# Designing a minibinder against a class IV adenylate cyclase

Target, a class IV adenylate cyclase from Methanomicrobiales: MLEIEIKVRVSNIEEIKANIMKIGGRHSETVTEEDMYYNAPHRDFGITDEALRVRSAGGKTILTYKGPKNTLKGSKIREEHNLHLDDAKTFDTILKNLGFREVARVRKLREYYTYQDFSIALDNVEELGEFVEIELITENNAELAATRVDTLAEKLGVNGERLSISYLELLLSTH

Starting binder, 67 residues: QRFGYFSPEILRIVREAERLAANGDDEEAVRVLERALDKEDDPDNRRQIRKMIRMYQHRIAQARAQQ

Modelled complex:
Amino acid sequence: MLEIEIKVRVSNIEEIKANIMKIGGRHSETVTEEDMYYNAPHRDFGITDEALRVRSAGGKTILTYKGPKNTLKGSKIREEHNLHLDDAKTFDTILKNLGFREVARVRKLREYYTYQDFSIALDNVEELGEFVEIELITENNAELAATRVDTLAEKLGVNGERLSISYLELLLSTH
Amino acid sequence: QRFGYFSPEILRIVREAERLAANGDDEEAVRVLERALDKEDDPDNRRQIRKMIRMYQHRIAQARAQQ
């Protein structure tokens, strides 16, 4: 299963929302996500390309570890582990007692839309602004999927700067 | 520890759907995934399952249009 995704900074998110509705897109849900990212005391996750995150969304808290991106034959593969947490504050206390440090908090309001087999997210990211993510999954034809994503982006007026980095990386680069 | 987003139970169902689709039975793959969706409570996991369902449904619709 291959995921083809673009993330685009925009300045007209309400216009893009209207365009989604015009072509027959449908709202599926709206969530507030608050992500706390940590760094280890014994290595720098920014250098090793790792991530440790606690996400609070919809009354649920999920711990995620992401391993380094491996680029093998042009494909990006990374290890990922998720664990449901009952108590984010106690977990934060445990990590800090072990020498882990908070490095950033990313808070966003995300509105999900669907159109055909596309997934579309309209993001308002605290301190960073407005973004659109368009995603398509496919089993075997990444080039066709990428072309379909590009065509939809143009149709919706999603024409801003495409980002290859995460909201975390963008936040850290701007202070 | 699980690798990826799904519990071992849900991952087994998702892999069954992938096997059905690989054998050309996208309609049964959708039905299997719909049963997984009924059991899954995590919003992120539910969204991932729905993405798979829509991908297979789109493929079914394309195949019908070509016939």

The site lies mostly on the target's strands and loops, where acidic residues such as Glu29, Asp117, Glu135 and Glu139 accompany the nonpolar Met1 and Ile137. The binder meets it chiefly through helix 3. All structures and binding outcomes here are computed predictions, not measurements. Each trial mutates the current lead, initially the starting design, and is compared with it.

## Helix 3 and the N-terminal loop

Trial 1 combines E18D, R47S, M55A and R59N, and ranks far worse. In the lead, binder Arg47 and Arg59 form salt bridges with target Glu29 and Glu139, while binder Met55 rests against target Met1, Ile137 and Glu139. Smaller, neutral replacements probably cannot supply these contacts, but the variant has no reliable placement to inspect.

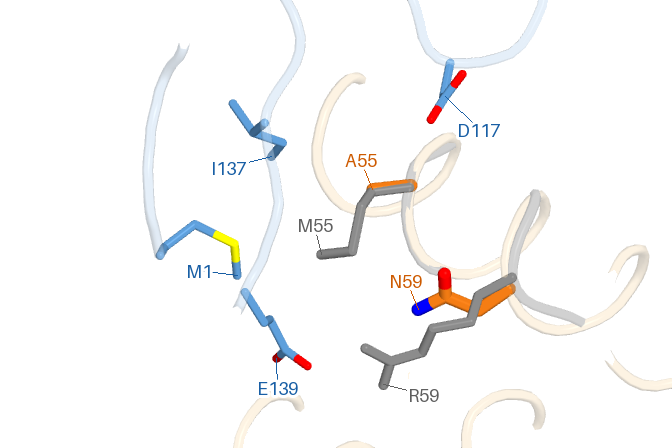
M55A and R59N overlaid on the lead's pose near target Met1, Ile137 and Glu139, with old side chains gray, new ones orange and target residues blue. These views use one predicted model apiece and draw its polar contacts as dashes; the discussion ignores those that don't recur across predictions.

Trial 2, K51Y with R59H, is predicted to be severely damaging. The model cannot dock it convincingly, perhaps because both mutations remove salt-bridging side chains: binder Lys51 pairs with target Glu135, as Arg59 does with target Glu139.

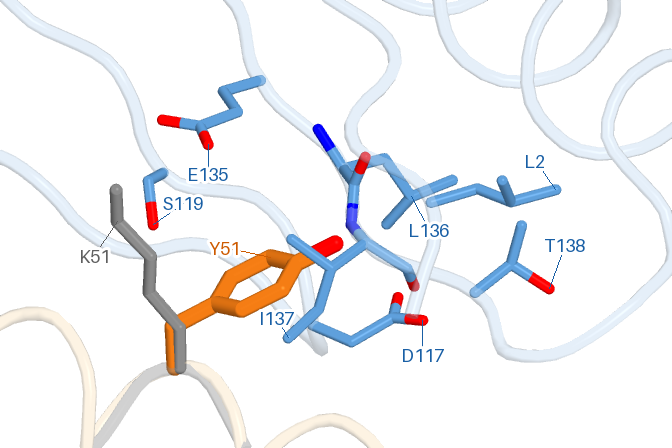
K51Y overlaid on the lead's pose near target Glu135 and Ile137.

In trial 3, F3Y, Y5E, K39R and Q57E are predicted to be neutral. Binder positions 39 and 57 make no lasting contact, and loop residue 5 gives up its packing on target Asn82. The pose shifts, shedding a few contacts while binder Lys51 gains a salt bridge to target Glu3. The lead is unchanged.

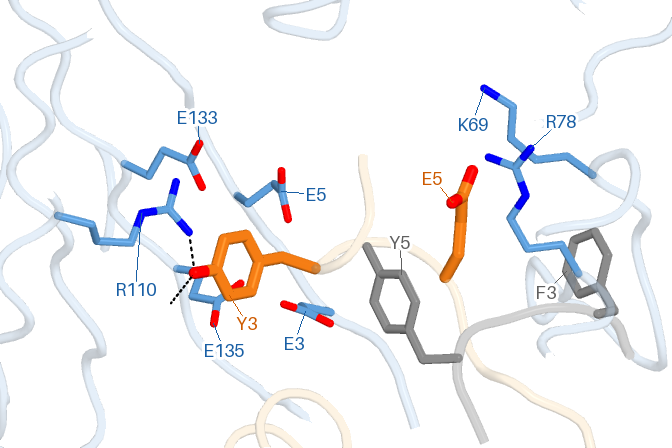
F3Y and Y5E near target Glu3 and Arg78, with the old binder overlaid on the new pose.

Trial 4 pairs R54E with R59N and is computed to be highly unfavorable, with no dependable pose. Binder Arg54 normally lies against target Thr114 and Asp117 and hydrogen-bonds to target Ser119. A glutamate could be repelled by that aspartate, although position 59 loses its charge too.

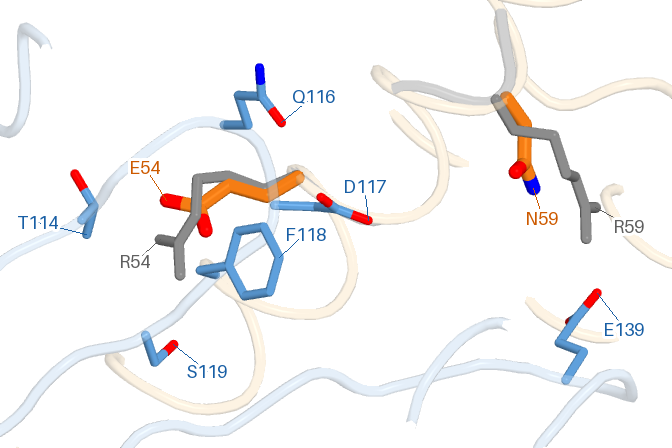
R54E and R59N overlaid on the lead's pose near target Asp117, Ser119 and Glu139.

With D41L, R54A, H58A and R59K, trial 5 is predicted to bind far more weakly, and its placement is uncertain. Lysine preserves the charge at 59, but the alanines remove side chains that cover target Asp117 and hydrogen-bond to target Ser119 and Arg148. Binder Asp41, which has a backbone hydrogen bond with target Lys60, also changes, so no single cause emerges.

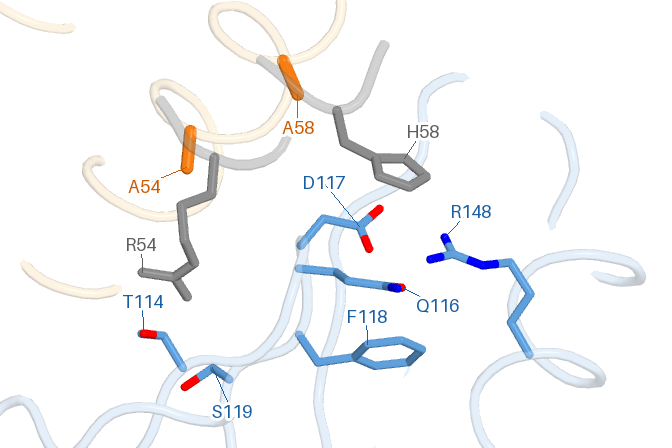
R54A and H58A near target Asp117, Ser119 and Arg148.

Trial 6 introduces E18S and R47T, ranks far worse and yields no trustworthy pose. Binder Glu18 only grazes target Met1, whereas Arg47 pairs with target Glu29 and both packs against and hydrogen-bonds to target Tyr112. Losing the arginine is the likelier cause.

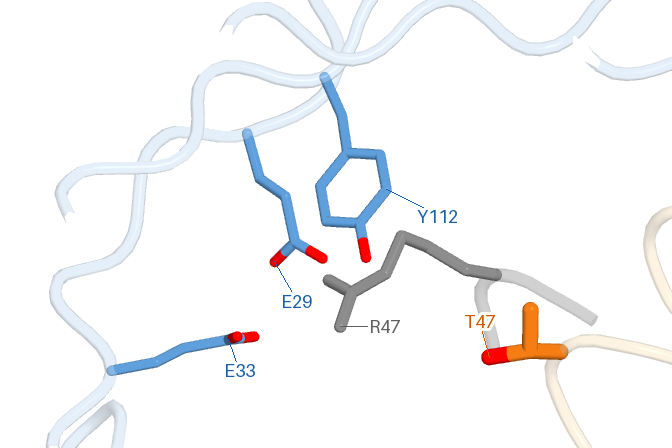
R47T near target Glu29 and Tyr112.

F3L and Y5N, in trial 7, are predicted to be tolerated but are not carried forward. Binder residue 3 exchanges one glancing contact for another, and Asn5 merely brushes target Asn82, where tyrosine had packed. These loop aromatics appear dispensable.

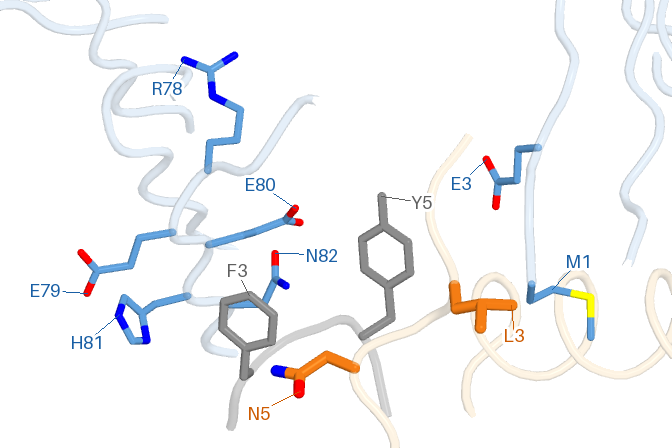
Y5N and F3L near target Met1, Glu80 and Asn82.

## The rim around target Asp117 and Glu139

Trial 8 combines Y5N with H58Y and is predicted to bind more tightly, becoming the current lead. Binder Tyr58 keeps histidine's hydrogen bond to target Arg148 and extends its packing from target Asp117 to Gln116 and Arg148. Elsewhere, hydrogen bonds to target Lys60 and Glu3 disappear, as does a like-charge approach between binder Asp44 and target Glu33. Because Y5N was part of a neutral pair in trial 7, the larger ring is the more plausible source of the gain.

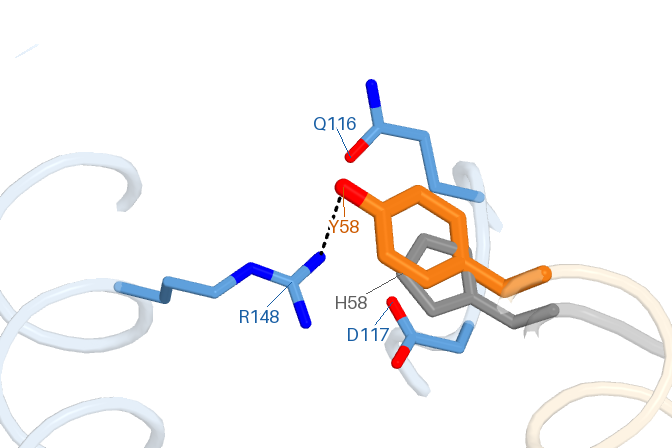
H58Y near target Gln116, Asp117 and Arg148.

Trial 9, Q1S with R59Q, is predicted to be deleterious. Binder Ser1 picks up only faint contacts with target Arg78 and Glu80. Neutral Gln59 scarcely reaches target Glu139, and the missing salt bridge probably explains the decline.

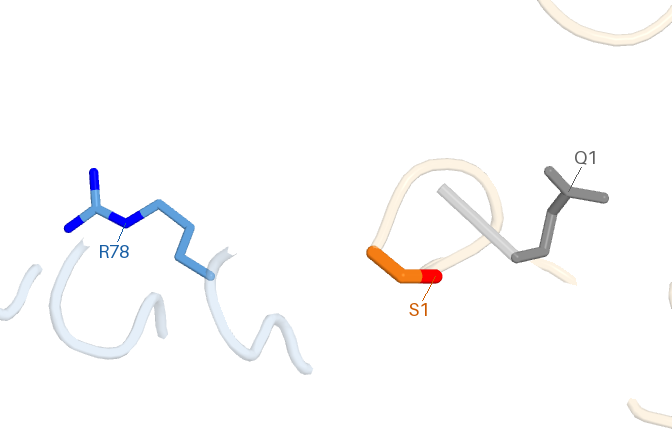
Q1S near target Arg78, with the old binder overlaid on the new pose.

## Contacts around target Ile137

F3M and G4A leave the ranking essentially unchanged in trial 10. Binder Met3 settles against target Ile77, Ala4 makes no lasting contact, and binder Lys51 adds packing on target Ile137. The extra contacts bring no clear benefit, and the lead stays.

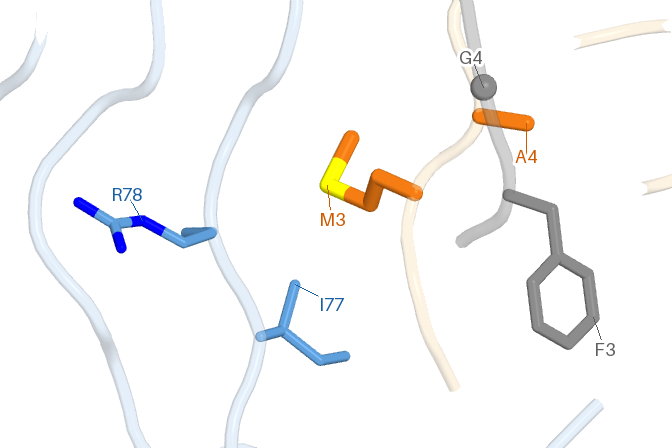
F3M and G4A near target Ile77 and Arg78, with the old binder overlaid on the new pose.

Trial 11 makes M52W and M55F, and ranks worse. Binder Trp52 largely loses methionine's contact with target Ile137, and Phe55 keeps its other partners but loses target Thr138. Binder Tyr56 also leaves target Glu139 for Met1, giving up a hydrogen bond. Rigid rings may fit this surface less well than flexible methionines.

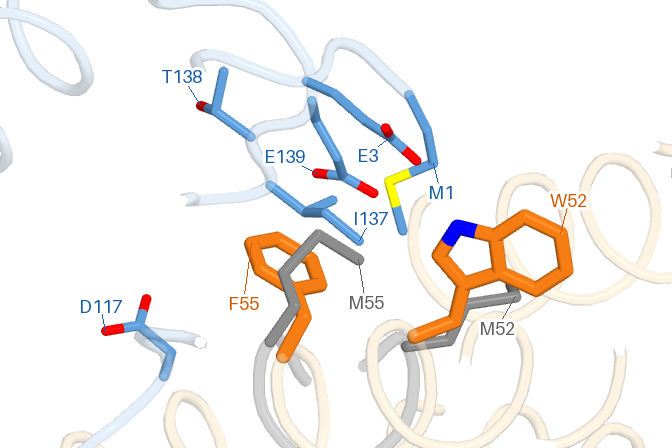
M55F and M52W near target Met1, Ile137, Thr138 and Glu139.

In trial 12, R2V, E18D, D42N and K51R are computed to be unfavorable. Binder Arg51 bridges both target Glu3 and Glu135, Val2 forms a backbone hydrogen bond with target Met1, and Asn42 packs on target Ile62. However, the pose shifts, and binder Asp18 sits near the like charge of target Glu139. Binder Arg54, Tyr56 and Tyr58 each lose a contact, which may outweigh the additions.

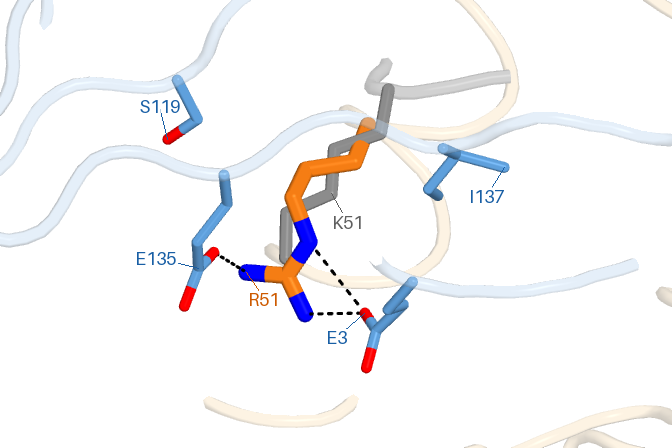
K51R near target Glu3, Glu135 and Ile137.

Trial 13 brings together E18D, D41N, R47E and K51Y, and is predicted to be severely deleterious, with no credible placement. Binder positions 18 and 41 hardly touch the target in the lead. More likely causes are the charge reversal opposite target Glu29 and the loss of the lysine paired with target Glu135.

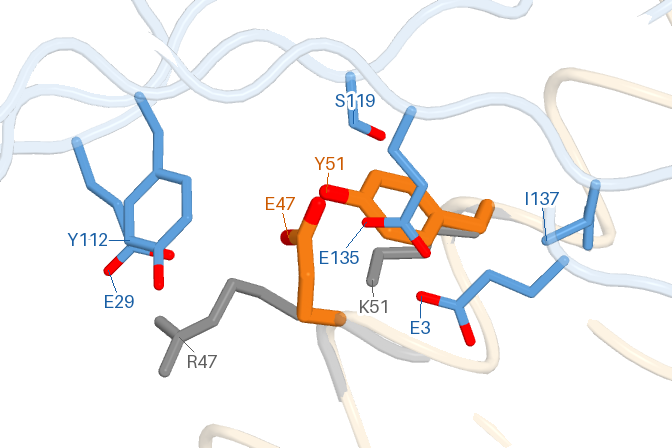
K51Y and R47E overlaid on the lead's pose near target Glu29, Tyr112 and Glu135.

M52V and Q66A, in trial 14, are predicted to be tolerated and leave the lead in place. Binder position 66 stays clear of the target, while Val52 loses the packing on target Ile137. The pose shifts, and new contacts from binder Phe6, Pro8 and Val14 may compensate.

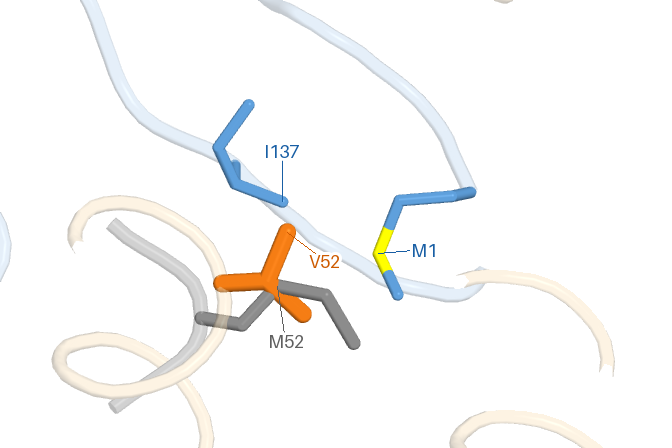
M52V near target Met1 and Ile137.

## Binder positions 50 and 58 and the loop

Trial 15, R50L with Y58W, ranks about level with the lead and is not retained. Binder Arg50 only skims target Glu29, so leucine has little to lose. Trp58 covers target Gln116, Asp117 and Arg148 without tyrosine's hydrogen bond, suggesting that coverage matters more than that bond.

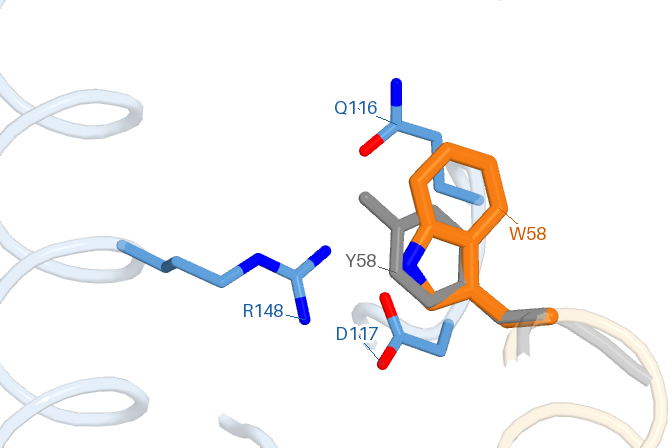
Y58W near target Gln116, Asp117 and Arg148.

Trial 16 combines Q1S, F3M, G4A and R50G, is predicted to be advantageous, and becomes the current lead. Binder Ser1 and Ala4 lightly touch target Glu3 and Glu80, while Met3 and Gly50 make no persistent contact. Binder Lys51 gains packing on target Ile137, but it also did so in the neutral trial 10. The contacts do not explain this improvement.

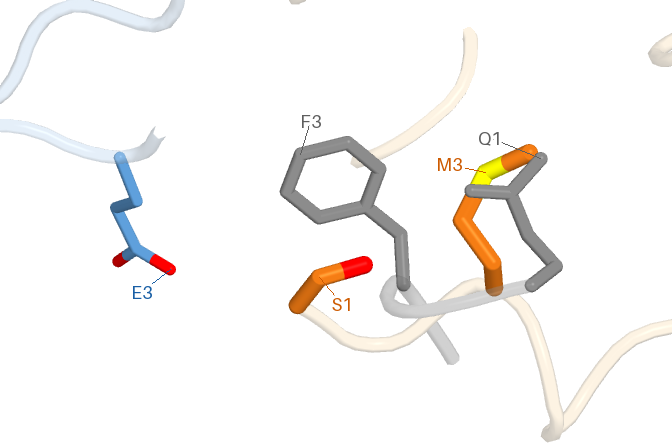
Q1S and F3M near target Glu3, with the old binder overlaid on the new pose.

With N5H and Y58Q, trial 17 is predicted to bind far more weakly. Binder Asn5 packs on target Asn82 in this lead, and histidine loosens that contact. Gln58 retains only target Asp117, losing Gln116 and Arg148. Since position 5 has tolerated other changes, loss of the ring at 58 is the likelier cause.

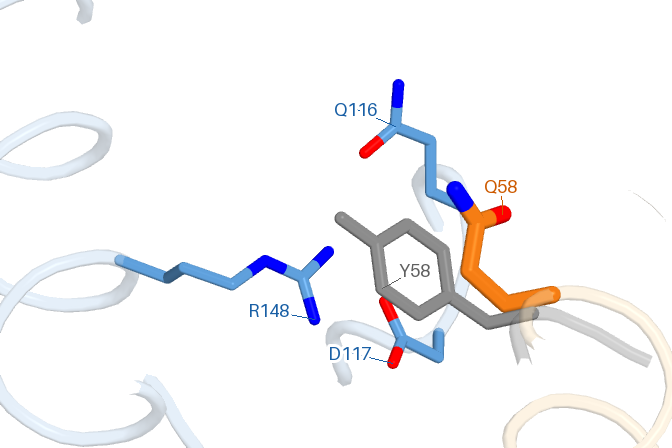
Y58Q near target Gln116, Asp117 and Arg148.

## What the target wants from a binder

The best design comes from trial 16 and carries Q1S, F3M, G4A, Y5N, R50G and H58Y. It ranks far better than the start, with a confidently predicted interface.

Final binder: SRMANFSPEILRIVREAERLAANGDDEEAVRVLERALDKEDDPDNRRQIGKMIRMYQYRIAQARAQQ

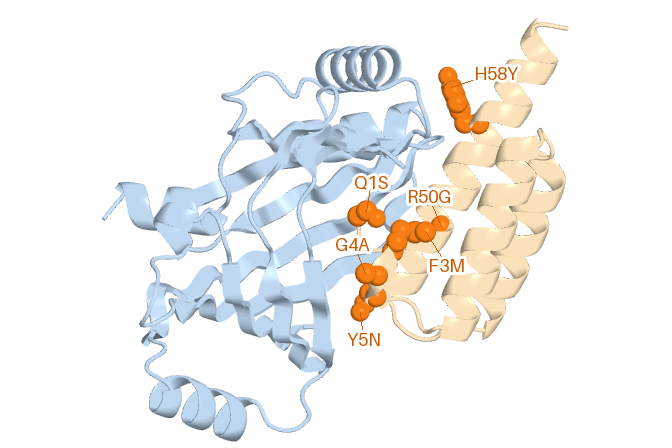
The final complex, with the target pale blue, the binder pale orange and side chains that differ from the start as orange spheres.

The predictions favor long, positively charged side chains along helix 3: binder Arg47, Lys51 and Arg59 opposite target Glu29, Glu135 and Glu139, and Arg54 beside target Asp117 and Ser119. They also favor flexible, nonpolar Met55 over target Met1 and Ile137, Tyr56 hydrogen-bonded to target Glu139, and a large aromatic at 58, tyrosine or tryptophan, across target Gln116, Asp117 and Arg148. Binder position 52 accepts methionine or valine, and positions 3 to 5 and 50 are comparatively permissive.

The predictions argue against neutralizing or reversing those positive charges, placing bulky rings at 52 and 55 together, or replacing the ring at 58 with alanine or glutamine. Every trial changes several residues, so these preferences are inferences from combinations.